# A nanobody against the PAAR motif

An isoleucine, set beside a proline in a loop, distinguishes an otherwise largely polar site on the target, the PAAR motif.

Target sequence: MTVRAPFNPNRGGNQVVTPGAASASVTINPISKSVRLVNSGANICHVRIGTGGQTATTGDLPIRAGSEVILSKGEGEDTLAHISAAGTTLHIQPGQGGV

Starting nanobody: QVQLQESGGGLVQAGGSLRLSCAASGFTVSTYNMGWYRQAPGKEREFVAAIFRDGDTGYADSVKGRFTISRDNAKNTVYLQMNSLKPEDTAVYYCAAFNFTGNDGFRYWGQGTQVTVSS

Computed backbone of the complex, before any changes:
């Protein structure tokens, strides 16, 4: 039986983006194996994590308003794309563990 | 204007070593996070190694223990020492400068240098 390690943020600090109706992306810490996402705004957004040019669509991972998720991330994945038809605020915190 | 110029690539036998250099101009390497990525034909560009502003380093699992990133601030240059090379290390290697600050995350790329590892 394995106890899950607590989430430990990487030395690249928190980032805050404002997903809008058109997909946009931001560079994130490439060495993290986890990412903590918090949608602190009023509307849903969708995200896609990968390497290089990424475009988010509403078919990508939904992050509901007011929710937090911690996801596994591939080491070397350095791009988070985001979209939100009605607009919101998304906090991005790369790290290790928590998954 | 920011410019990154890679050098030191070439053909090497498996088990051999190469040192890549990335000379920077237009900025001081110690003020950015610096890194190396690579891209093999038909594959996506992948992370290899990074050296952060504070001197900490990070590596992809596939290269840990074999590759070492370092920085020479006097020469404004970042290095990638590649040891125990394997055919799967064959790729174009790119130097990158990047930052993770709020909405301002960004990345600059060099032109790339070819590394070919033969068995």
């Amino acid at each position: 039986m394995t106890v899950r390690a607590p989430f430990n943020p990487n030395r690249g600090g928190n980032q805050v983006v404002t997903p809008g109706a058109a997909s946009a992306s931001v560079t994130i810490n490439p060495i993290s194996k986890s990412v903590r996402l918090v949608n602190s705004g009023a509307n849903i957004c969708h995200v896609r994590i990968g390497t290089g040019g990424q475009t988010a669509t509403t078919g990508d991972l939904p992050i509901r308003a007011g929710s937090e998720v911690i996801l596994s991330k591939g080491e070397g994945e350095d791009t988070l794309a985001h979209i939100s038809a009605a607009g919101t605020t998304l906090h991005i915190q790369p790290g290790q563990g928590g998954v | 204007q920011v410019q990154l110029q890679e050098s030191g690539g070439g053909l090497v036998q498996a088990g051999g070593s190469l040192r890549l250099s990335c000379a920077a101009s237009g900025f001081t390497v110690s003020t950015y996070n610096m890194g190396w990525y690579r891209q093999a034909p038909g594959k996506e560009r992948e992370f290899v190694a990074a050296i952060f502003r504070d001197g900490d380093t990070g590596y992809a699992d596939s290269v840990k223990g074999r590759f070492t990133i370092s920085r020479d601030n006097a020469k404004n240059t970042v290095y990638l020492q590649m040891n125990s090379l394997k055919p799967e290390d064959t790729a174009v290697y790119y130097c990158a400068a990047f930052n993770f600050t709020g909405n301002d995350g960004f990345r600059y790329w060099g032109q790339g240098t070819q590394v070919t590892v033969s068995s």

All structures and binding outcomes were computed rather than measured. Numbering is sequential along each chain, and residues belong to the binder unless assigned to the target. The starting nanobody, the first working design, had no reliable pose.

1. With phenylalanine 52 to tyrosine in CDR2, plus glycine 102 to aspartate and phenylalanine 106 to serine in CDR3, predicted binding got worse. Neither design docked convincingly, so contacts offered no explanation. The candidate was dropped.

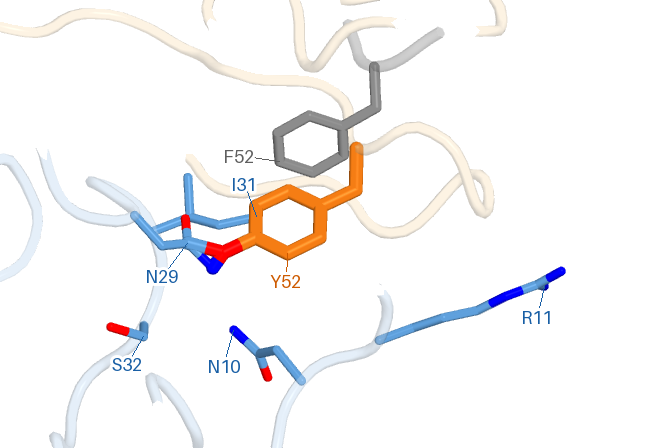
Phenylalanine 52 (gray) to tyrosine (orange), with target Asn10, Arg11, Asn29, Ile31 and Ser32 (blue). The close-ups each come from a single predicted structure, whose polar contacts are dashed; the discussion ignores those that don't recur across predictions.

2. After asparagine 99 to aspartate and aspartate 104 to serine, both in CDR3, the binder was predicted to bind tighter. A credible pose emerged, although Asp99 made no lasting contact and Ser104 only grazed target Val26. Moving the negative charge may have helped indirectly. This became the working design.

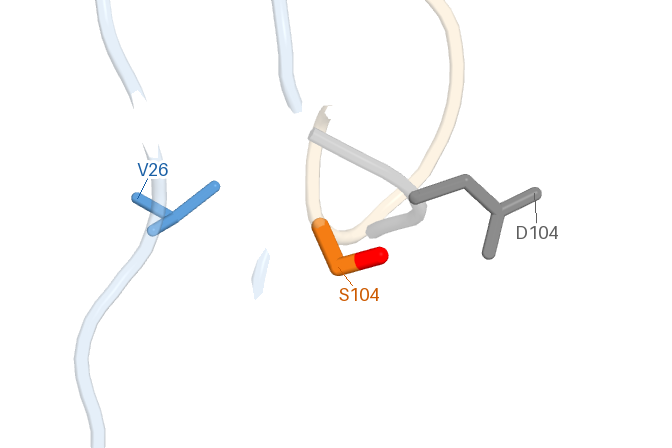
Aspartate 104 to serine, with target Val26.

3. Changing aspartate 54 to glutamine in CDR2 and aspartate 99 to glutamine was roughly neutral for predicted affinity. Position 54 lost its salt bridge to target Arg11, Phe100 lost its backbone hydrogen bond to target Gln15, and position 99 stayed unengaged. A new hydrogen bond from Glu44 to target Thr51 perhaps compensated. Both aspartates were retained.

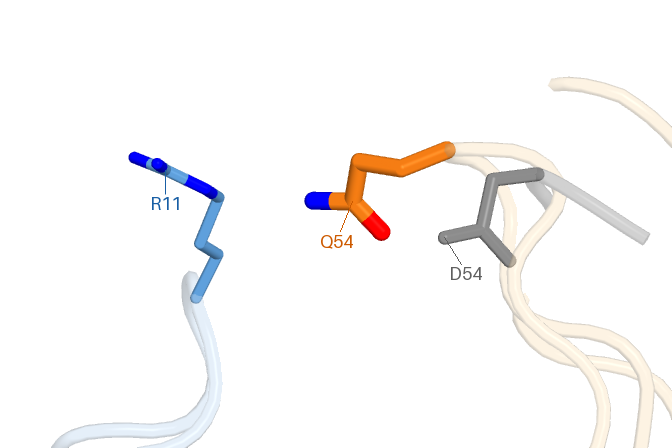
Aspartate 54 to glutamine, with target Arg11.

4. Phenylalanine 52 to tryptophan, with asparagine 103 to tyrosine in CDR3: a worse predicted binder. Phe52 had rested against target Ile31, while Asn103 had brushed target Val16, Val17 and Val26. The pose became uncertain, possibly because either larger side chain crowded the interface. Neither was kept.

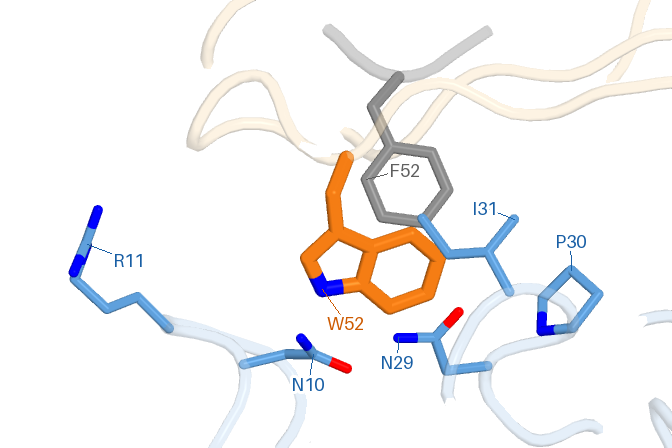
Phenylalanine 52 to tryptophan, with target Arg11, Asn29, Pro30 and Ile31.

5. For glycine 105 to valine in CDR3, modelled binding got far worse. Gly105 had lightly touched target Gln15, Val26 and Thr27, and the candidate had no dependable pose. A branched side chain may not have fitted this particular docking arrangement. The working design stood.

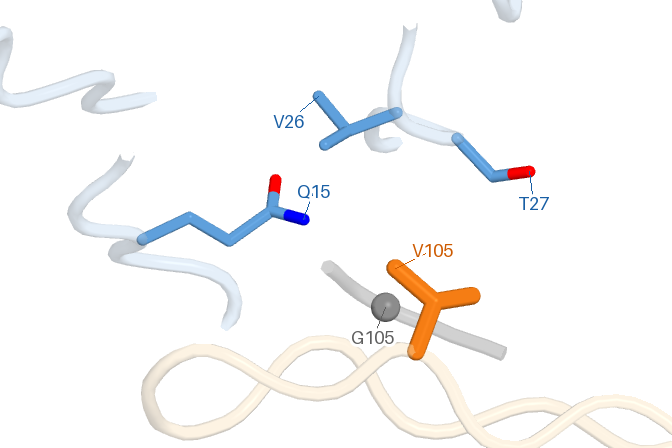
Glycine 105 to valine, with target Gln15, Val26 and Thr27.

6. After alanine 50 to tyrosine in CDR2, the binder was expected to bind far more loosely. Alanine had just reached target Ile31, probably leaving too little room for a ring. Reliable docking was lost, and Ala50 stayed.

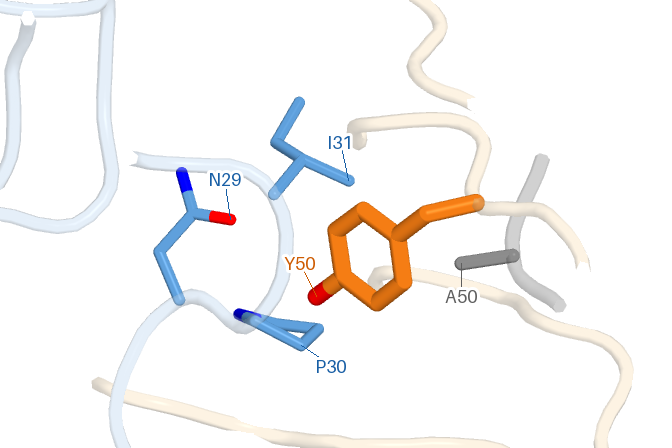
Alanine 50 to tyrosine, with target Asn29, Pro30 and Ile31.

7. The arginine 107 to asparagine replacement in CDR3 greatly reduced predicted affinity. Arginine had packed against target Thr27 and Asp78, hydrogen-bonding to the first and forming a salt bridge with the second. Short, neutral asparagine presumably lacked both the reach and the charge. The candidate docked unconvincingly and was discarded.

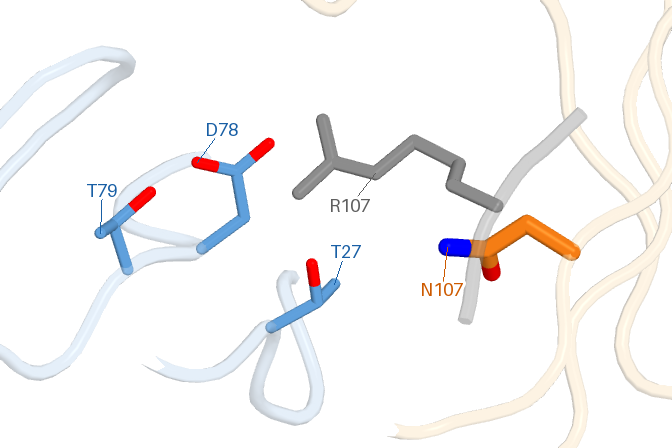
Arginine 107 to asparagine, with target Thr27, Asp78 and Thr79.

8. Glycine 102 to arginine: a worse binder in the prediction. Gly102 had skimmed target Gln15 and Val16, contacts too slight to explain why the pose became doubtful. The loop may have needed glycine's flexibility, and the replacement was dropped.

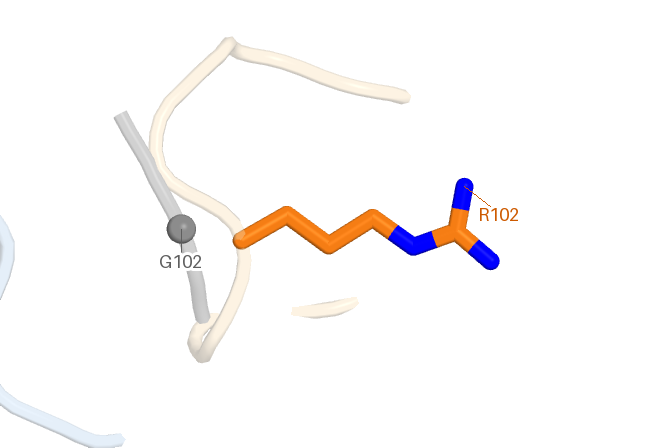
Glycine 102 to arginine, with the candidate laid onto the earlier design's pose.

9. With phenylalanine 98 to tryptophan in CDR3, computed binding got worse. Phe98 had lain against target Pro30, a common pairing of aromatic and proline rings. The larger indole gave no trustworthy pose, suggesting a size limit. Phe98 remained.

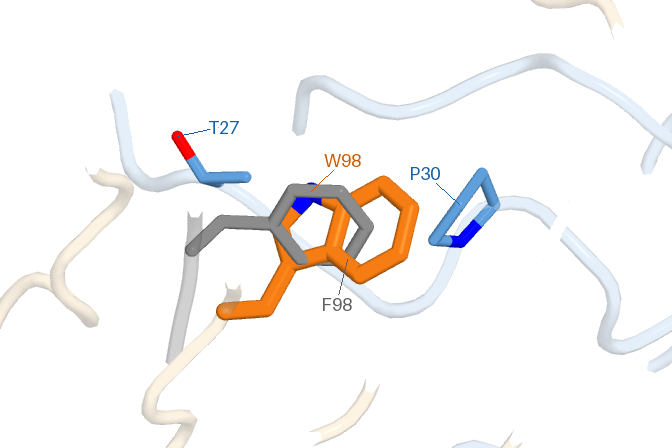
Phenylalanine 98 to tryptophan, with target Thr27 and Pro30.

10. After phenylalanine 52 to leucine, the binder was predicted to bind tighter. Leucine preserved the packing against target Ile31, although framework Phe47 lost its packing against target Pro30. No new contact explained the gain, but a smaller side chain may have fitted more easily. This became the working design.

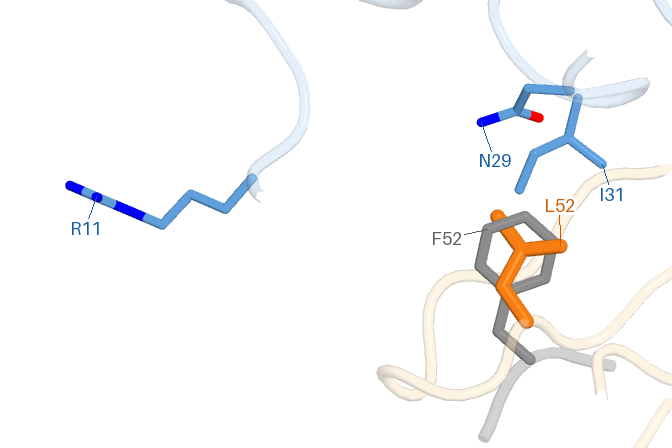
Phenylalanine 52 to leucine, with target Arg11, Asn29 and Ile31.

11. The asparagine 33 to glutamine replacement in CDR1 reduced predicted affinity. Asn33 had lacked a stable contact, whereas the longer glutamine hydrogen-bonded to target Asn29. Phe47 and Arg107 also regained packing against target Pro30 and Thr27, respectively. These gains left the decline unexplained, and the candidate was set aside.

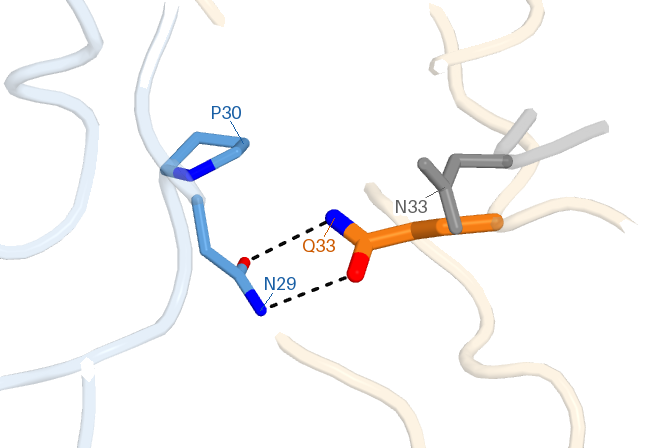
Asparagine 33 to glutamine, with target Asn29 and Pro30.

12. Glycine 58 to histidine in CDR2, serine 104 to threonine and phenylalanine 106 to arginine: a worse modelled binder. Gly58 had grazed target Ile31 and Glu75, Phe106 had brushed target Thr27, and Ser104 had held no steady contact. The pose became unreliable, with no single replacement identifiable as the cause. None was kept.

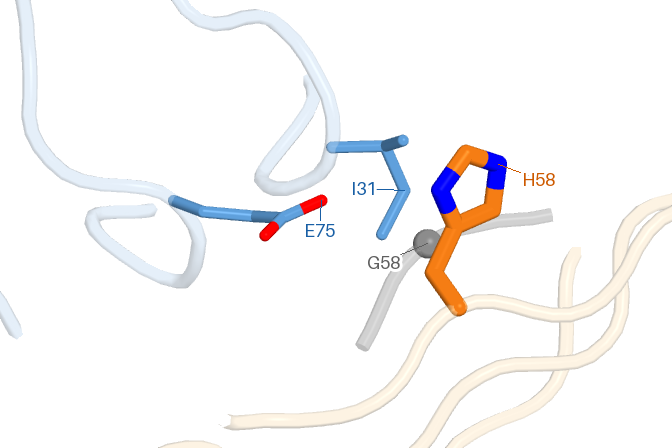
Glycine 58 to histidine, with target Ile31 and Glu75.

13. With aspartate 56 to leucine and tyrosine 59 to histidine in CDR2, plus phenylalanine 100 to tyrosine in CDR3, predicted binding got worse. Leu56 packed against target Ile31, which aspartate had only grazed, and position 59 still just reached target Glu75. Tyr100 added a hydrogen bond to target Asn29 but lost packing against target Thr27. These mixed changes gave no clear explanation, and the working design stood.

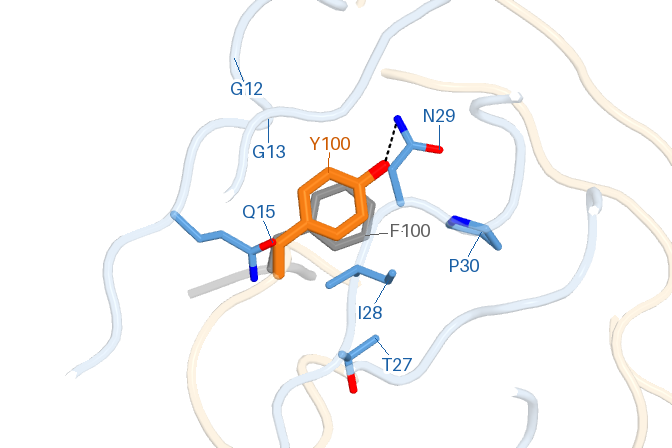
Phenylalanine 100 to tyrosine, with target Gly13, Gln15 and Thr27 through Pro30.

14. After asparagine 33 to glutamine, leucine 52 to asparagine and glycine 105 to valine, the binder was predicted to bind far tighter. The pose shifted. Previously unengaged, position 33 now hydrogen-bonded to target Asn29 and packed against target Ile31, where position 52 kept only a light touch. Whereas glycine had grazed target Thr27, Val105 packed against target Gly13, Gln15 and Thr27 and made a backbone hydrogen bond to that glutamine, a bond Phe100 lost. Phe47 and Ala50 gained packing against target Pro30 and Ile31, respectively, and Arg53 hydrogen-bonded to the backbone of target Arg11. Asp61 and Lys64 moved clear of the like-charged target Glu75 and Lys33. Since Gln33 and Val105 had each fared poorly alone, the benefit probably depended on the combination and its new pose. All three entered the working design.

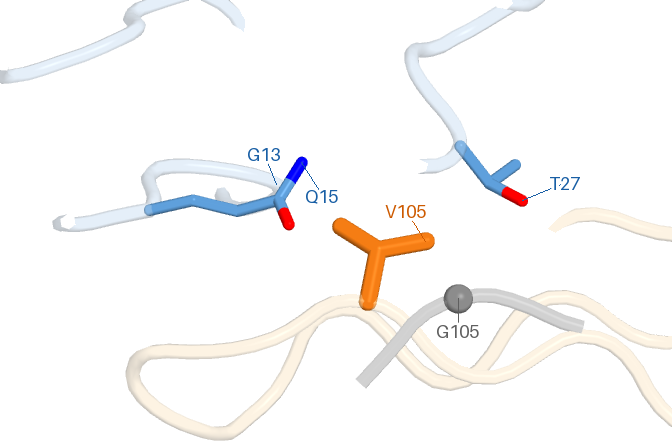
Glycine 105 to valine, with target Gly13, Gln15 and Thr27 and the old binder laid onto the new pose.

15. Changing glutamine 33 to asparagine, asparagine 103 to serine and serine 104 to threonine greatly reduced predicted affinity. The pose shifted, and position 33 lost target Asn29 and Ile31, although Asn52 took up both. Position 103 lost its backbone-to-backbone hydrogen bond with target Val16, position 104 its faint contacts, and Arg53 its hydrogen bond to target Arg11. The losses probably outweighed the gains, and the candidate was dropped.

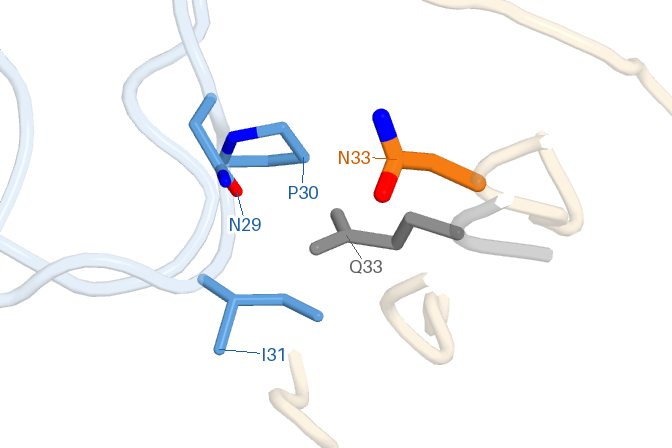
Glutamine 33 to asparagine, with target Asn29, Pro30 and Ile31.

16. Glutamine 33 to asparagine, with asparagine 103 to aspartate: a far worse predicted binder. The shorter Asn33 again lost target Asn29 and Ile31, and Asp103 merely brushed target Val16, without the backbone bond. These repeated losses suggested that one or both positions mattered, though neither was isolated in this pose. The working design was retained.

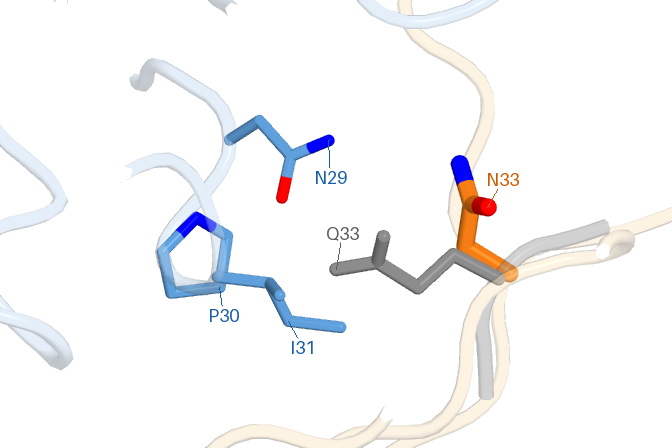
Glutamine 33 to asparagine, beside target Asn29, Pro30 and Ile31.

Candidate 14 was the best overall, carrying Gln33, Asn52, Asp99, Ser104 and Val105. It was predicted to bind far better than the start, with moderate confidence in its interface.

Final sequence: QVQLQESGGGLVQAGGSLRLSCAASGFTVSTYQMGWYRQAPGKEREFVAAINRDGDTGYADSVKGRFTISRDNAKNTVYLQMNSLKPEDTAVYYCAAFDFTGNSVFRYWGQGTQVTVSS

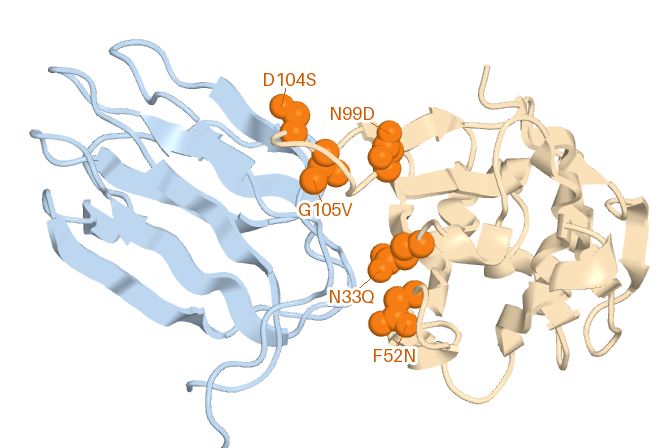
The final complex, with the target pale blue, the binder pale orange and the side chains that differ from the start as orange spheres.

The predictions favored closely fitted nonpolar cover for target Pro30 and Ile31, supplied by aromatic Phe47 and Phe98 and small Ala50, with the long amide of Gln33 reaching target Asn29. Complementary charges surrounded this patch: Arg107 met target Asp78, which also hydrogen-bonded to Tyr37, Lys64 met target Glu75, and the apparently more dispensable Asp54 met target Arg11. In CDR3, Phe100, Asn103 and Val105 made backbone hydrogen bonds to target Gly13, Val16 and Gln15, respectively, with the two hydrophobic side chains adding packing.

The predictions disfavored extra bulk at positions 50, 98 and 102, probably aromatic rings at 52, and loss of the long, positive side chain at 107. Gln33 and Val105 were favored only when introduced together with the small, polar Asn52.